Scientist: The target is a MIP18 family-like domain-containing protein from Planctomycetota.

Target sequence: MALSQDMVLEKLKNVIDPELFVNIVDLGLIYEIEVDADNPTTENQAEPQTEAVAGEDETPVEGSCVKIDMTMTSPACPAGPQLIAGAKKEVGSLEGVGAVEVKIVLDPPWTPDRMTEDAKDQLGIF

Starting nanobody, numbered sequentially along the chain: QVQLQESGGGLVQAGGSLRLSCAASGRFSSLITMGWFRQAPGKEREFVATILWSIGLTYYTDSVKGRFTISRDNAKNTVYLQMNSLKPDDTAVYYCAAVVITRDPEGEKVRVKYWGQGTQVTVSS

All structures and binding effects here are computed rather than measured, and may be mistaken.

Scientist: What happens with Ser54Phe, Val99Arg and Lys109Tyr in the nanobody?

Colleague: The variant ranks lower than the start, with no reliable binding geometry. Ser54 in CDR2 originally hydrogen-bonds to target Glu19, which phenylalanine's side chain cannot do. In CDR3, Val99 rests on target Leu123, probably an awkward neighbor for a charged arginine, while Lys109 only grazes target Phe21.

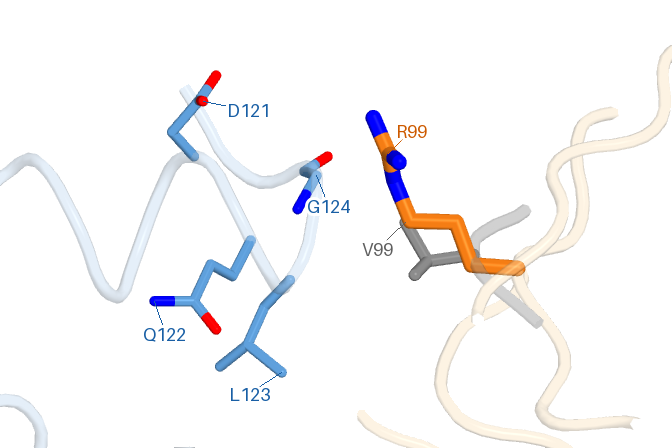
Val99Arg near target Gln122 and Leu123, with the old side chain gray, the new one orange and target residues blue. Each close-up shows one of several predicted models, with close polar atoms joined by dashes; some don't hold up in repeat predictions, and the text doesn't count them.

Scientist: What about Ile32Glu, Thr50Val and Arg111Ala?

Colleague: These are predicted to impair binding severely, leaving the pose uncertain. Arg111 in CDR3 hydrogen-bonds to the target backbone at Leu20, Phe21 and Gln122, beyond alanine's reach. Glutamate puts a charge where Ile32 in CDR1 meets target Phe21, and valine removes the hydroxyl of Thr50, beside target Ile125. Any of the three could contribute.

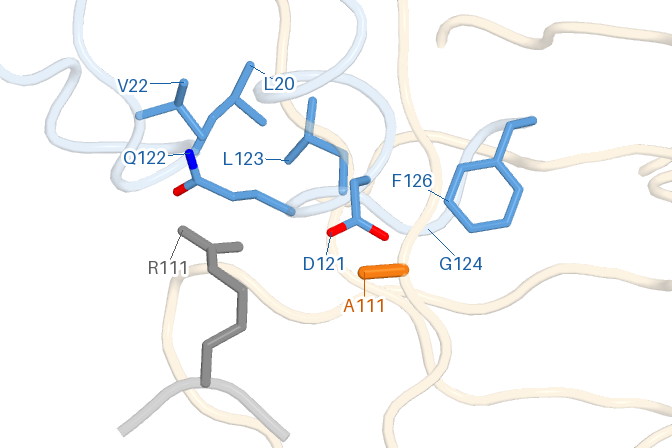
Arg111Ala, overlaid on the earlier pose, near target Leu20, Gln122 and Leu123.

Scientist: And Ile32Arg, Leu57Asn and Tyr59Asp?

Colleague: That variant ranks far lower, again without a dependable pose. Besides Ile32's contact with target Phe21, it risks two in CDR2: Leu57 against target Trp110 and Pro112, and Tyr59 against Pro112, Asp113 and Ile125. Polar replacements probably suit these largely hydrophobic surfaces poorly, and aspartate could repel Asp113, Tyr59's hydrogen-bond partner.

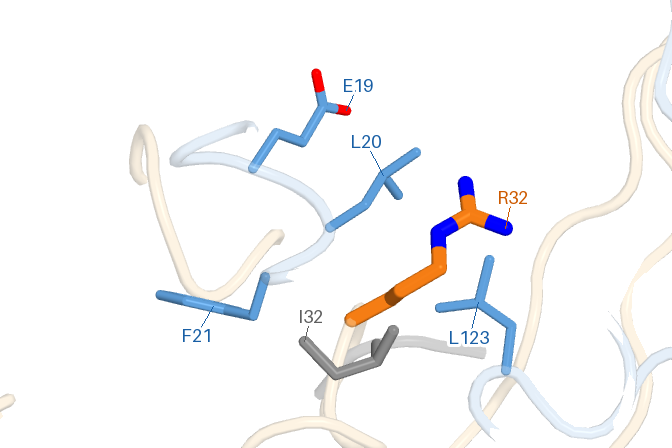
Ile32Arg beside target Leu20 and Phe21.

Scientist: How do Ile55Leu, Tyr59Phe and Val112Glu fare?

Colleague: They are predicted to improve binding, so this becomes the incumbent. Phe59 gives up the hydrogen bond to target Asp113 but keeps its ring against Pro112 and Ile125. Position 55 still only skims the target around Thr73, and the nanobody's position 112 makes no lasting contact either way. Elsewhere, Lys109 and Arg111 settle against target Phe21 and Arg111 gains a bond to Gln122, while Ile32 leaves Phe21, Leu57 leaves target Trp110 and Ser54 loses its Glu19 bond. No single mutation can be credited.

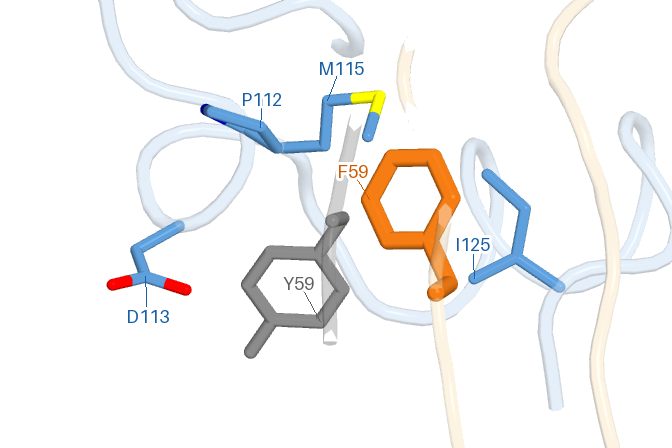
Tyr59Phe near target Pro112, Asp113 and Ile125.

Scientist: From there, what do Ile32Tyr, Phe59Tyr and Val110Met do?

Colleague: The ranking falls far lower, and no trustworthy pose emerges. In the incumbent, Ile32 lies against target Leu20, where tyrosine may be too bulky. Position 59 regains its hydroxyl, and the nanobody's Val110 had only brushed target Phe21. Their effects cannot be separated.

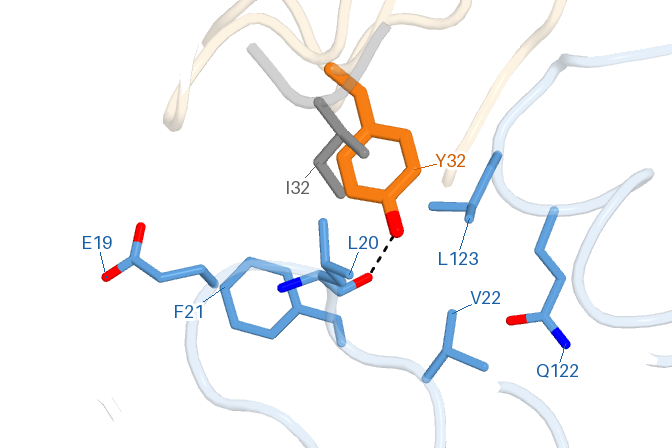
Ile32Tyr beside target Leu20 and Phe21.

Scientist: Suppose we take Ile32Arg, Ser54Glu and Ile101Thr.

Colleague: Predicted binding is badly impaired, with the placement unresolved. Arginine puts a charge by target Leu20, and threonine offers less hydrophobic surface where Ile101 in CDR3 meets target Phe21. Ser54 sits loosely by target Glu19, which glutamate might repel.

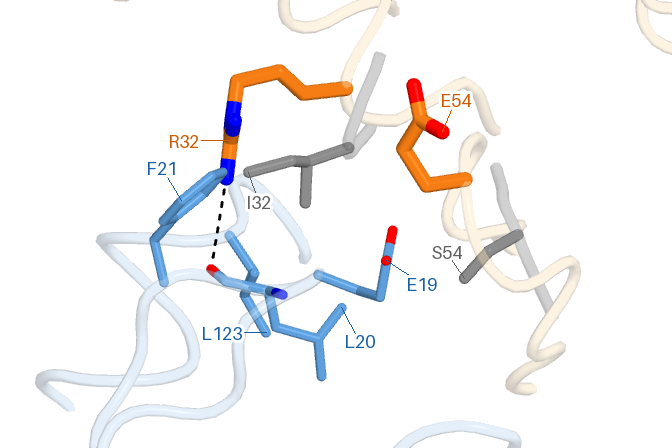
Ile32Arg and Ser54Glu near target Glu19, Leu20 and Phe21.

Scientist: What about Ile32Met, Leu52Val and Ile101Met?

Colleague: This ranks far lower than the incumbent. Met32 touches both target Leu20 and Phe21, but Met101 loses Ile101's hold on Phe21, and the shorter Val52 in CDR2 hardly reaches Leu20, which Leu52 covered. Val99 also slips off target Leu123. All three replacements are hydrophobic, so shape seems to matter too.

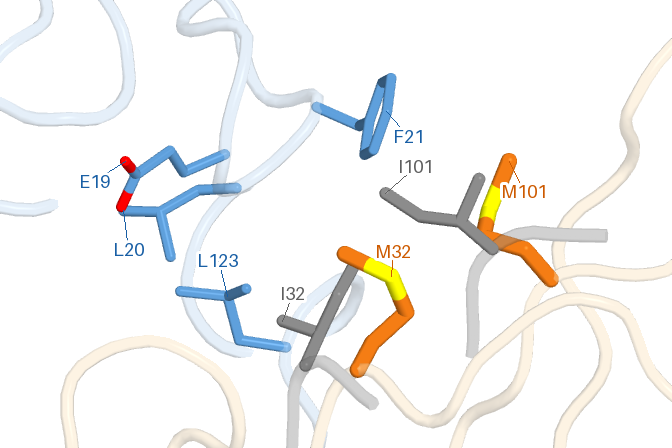
Ile32Met and Ile101Met around target Leu20 and Phe21.

Scientist: And Leu52Val with Ser54Thr and Leu57Ile?

Colleague: Together they are predicted to impair binding. Val52 keeps contact with target Leu20 this time, and Thr54 restores a hydrogen bond to target Glu19. Position 57 moves from target Pro112 to Thr73 and Ser74. Trading a hydrophobic partner for polar ones may cost something, though the contacts give no clear explanation.

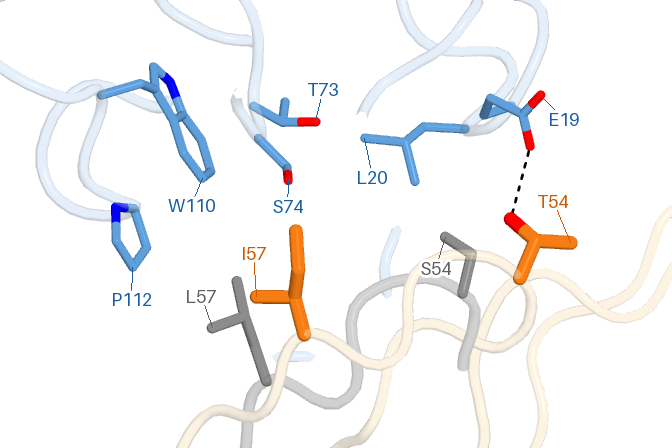
Leu57Ile and Ser54Thr near target Glu19, Thr73, Ser74 and Pro112.

Scientist: Where do Leu52Trp, Leu55Phe and Lys113Arg land?

Colleague: They rank lower. Trp52 extends beyond target Leu20 to Trp110, Met115, Leu123 and Ile125. Phe55 leans on target Ser74, which leucine only skimmed, and Arg113 turns lysine's faint contact with target Asp121 into a hydrogen bond to its backbone. These added contacts do not explain the decline, though the large rings might strain the fit.

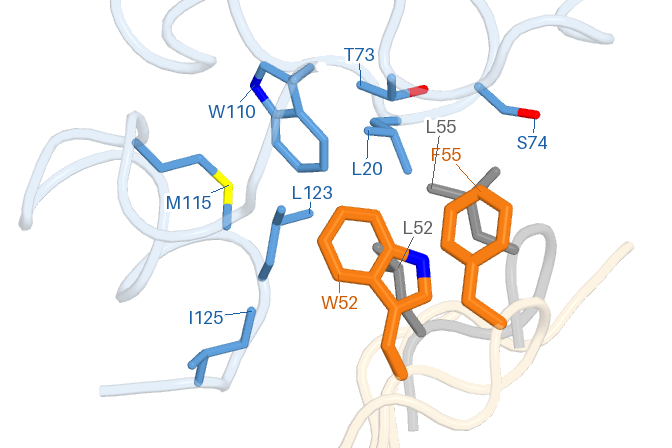
Leu52Trp and Leu55Phe near target Leu20, Ser74, Trp110 and Ile125.

Scientist: What comes of Leu52Ile, Val99Thr and Lys109Pro?

Colleague: The variant ranks higher and takes over as incumbent. Position 52 shifts from target Leu20 to Ile125, Thr99 sits more lightly on target Leu123 than valine did, and Pro109 keeps lysine's contact with target Phe21. Ile32 regains Phe21, and Leu57 regains target Trp110. Proline may steady CDR3, but its contribution is not isolated.

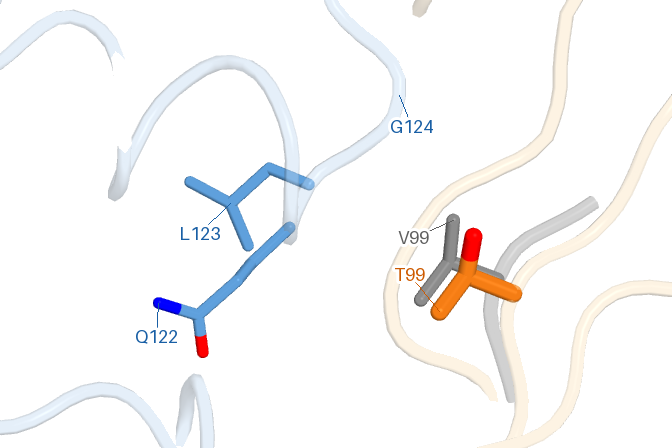
Val99Thr beside target Gln122, Leu123 and Gly124.

Scientist: Next, Ser29Phe, Leu57Ile and Glu106Tyr?

Colleague: Predicted binding improves, and all three enter the incumbent. Ser29 in CDR1 had no stable contact, whereas Phe29 meets target Phe21, a plausible aromatic pairing. Ile57 keeps leucine's partners, target Trp110 and Pro112, unlike in the earlier Leu57Ile variant, so its surroundings seem to matter. Position 106 makes no steady contact before or after. Meanwhile, Ile32 moves from Phe21 to target Leu123, framework Phe37 engages target Phe126, and Thr50 switches its hydrogen bond from the target backbone at Gly124 to Ile125.

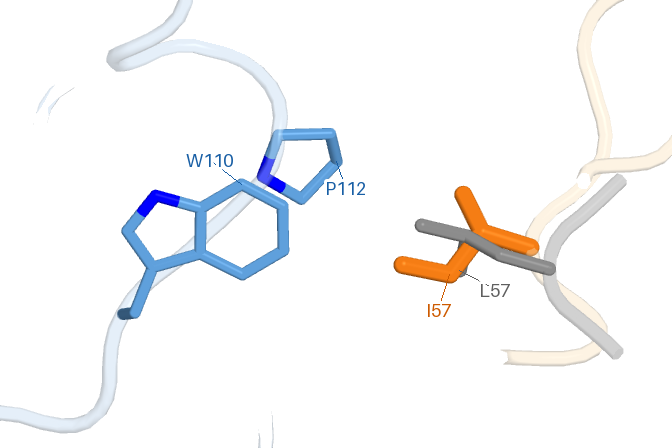
Leu57Ile beside target Trp110 and Pro112.

Scientist: How about Ser30Thr, Leu55Phe and Ile101Glu?

Colleague: This one ranks far lower and has no convincing pose. Glutamate brings a charge to Ile101's place against target Phe21. Leu55 now nestles against target Thr73 and Trp110, where a ring may not fit, while Ser30 only brushes target Glu19 and Phe21.

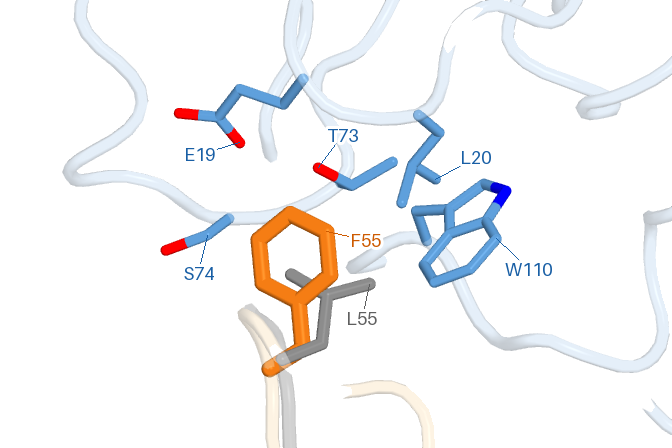
Leu55Phe, overlaid on the earlier pose, near target Thr73, Ser74 and Trp110.

Scientist: What if we apply Ile52Leu, Thr99Val and Pro109Lys?

Colleague: Those reversions are predicted to impair binding greatly. Val99 and Lys109 still meet target Leu123 and Phe21, but Leu52 loses isoleucine's light contacts with target Leu20, Met115, Leu123 and Ile125. Phe29 comes off Phe21, Ile32 comes off Leu123, and Thr50's bond returns to target Gly124. The incumbent's trio may help largely by positioning other residues.

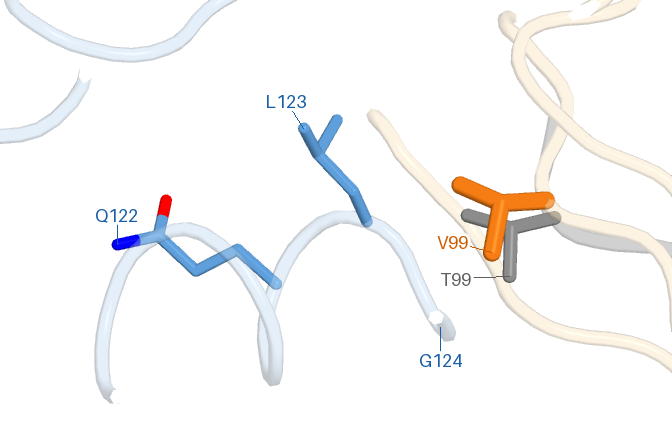
Thr99Val beside target Gln122, Leu123 and Gly124.

Scientist: And Phe29Asn, Phe59Pro and Thr99Phe?

Colleague: The result ranks far lower. Asn29 loses target Phe21, and Pro59 keeps target Pro112 and Ile125 but misses Phe126, which the phenylalanine reached. Phe99 spreads from target Leu123 onto Gly124, perhaps crowding that stretch, since Thr50 loses its bond to the Ile125 backbone. Ile32 also leaves target Leu20.

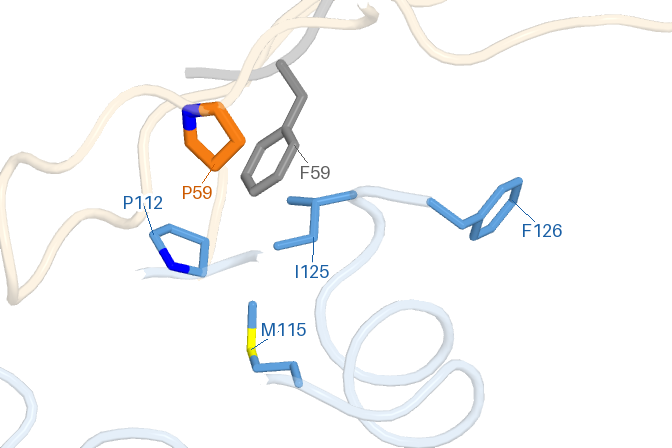
Phe59Pro near target Pro112, Ile125 and Phe126.

Scientist: What do Leu55Val, Phe59Tyr and Arg111Asn give?

Colleague: They are predicted to impair binding sharply. Asn111 keeps a hydrogen bond to the target's Gln122 backbone but loses arginine's bonds to Leu20 and Phe21. Val55 retreats from target Trp110. Tyr59 bonds to target Asp113 and Lys120 yet loses Phe126, so the new polar contacts apparently fail to offset the losses.

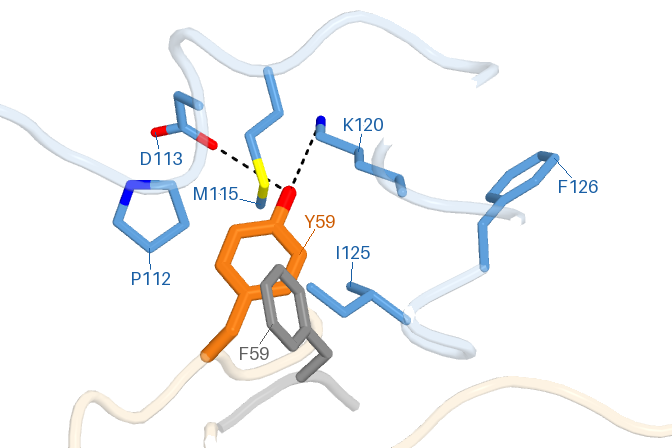
Phe59Tyr near target Asp113, Lys120 and Phe126.

Scientist: Which design is best overall?

Colleague: The incumbent carrying Ser29Phe, Leu52Ile, Ile55Leu, Leu57Ile, Tyr59Phe, Val99Thr, Glu106Tyr, Lys109Pro and Val112Glu. It ranks far higher than the start, with a confidently predicted interface.

Its sequence is: QVQLQESGGGLVQAGGSLRLSCAASGRFFSLITMGWFRQAPGKEREFVATIIWSLGITFYTDSVKGRFTISRDNAKNTVYLQMNSLKPDDTAVYYCAATVITRDPYGEPVREKYWGQGTQVTVSS

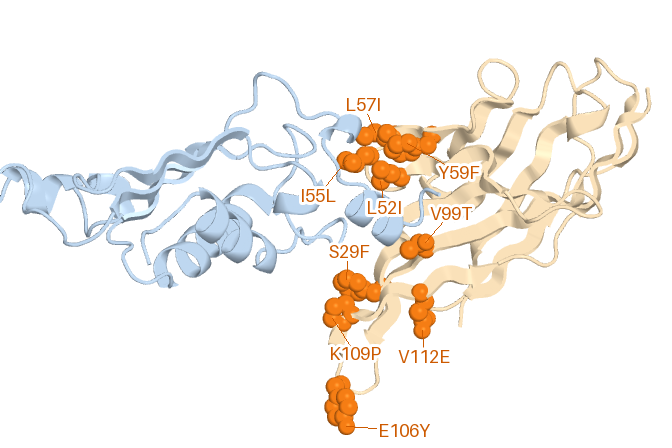
The final complex, with the target pale blue, the nanobody pale orange and side chains that differ from the start as orange spheres.

Scientist: So what does this target want from a binder?

Colleague: The predictions favor hydrophobic side chains of suitable shape, plus hydrogen bonds to the target's backbone. Phe29, Ile101 and Pro109 gather around target Phe21, while Ile32 meets target Leu20 and Leu123, and the small Thr99 also rests on Leu123. Aliphatic Leu55 and Ile57 cover target Trp110. Aromatic Phe59 spans target Pro112, Ile125 and Phe126, with framework Phe37 and Phe47 helping to cover that chain end. The long Arg111 bonds to the target backbone at Leu20, Phe21 and Gln122, and Thr33 and Thr50 do so at Leu123 and Ile125.

Since mutations always come in groups, the cautions are inferences. The predictions disfavor replacing Ile32 or Ile101, even with methionine, shortening Arg111, putting large side chains at 52, 55 or 99, and adding charge against the hydrophobic patches. Extra contacts alone do not guarantee better predicted binding.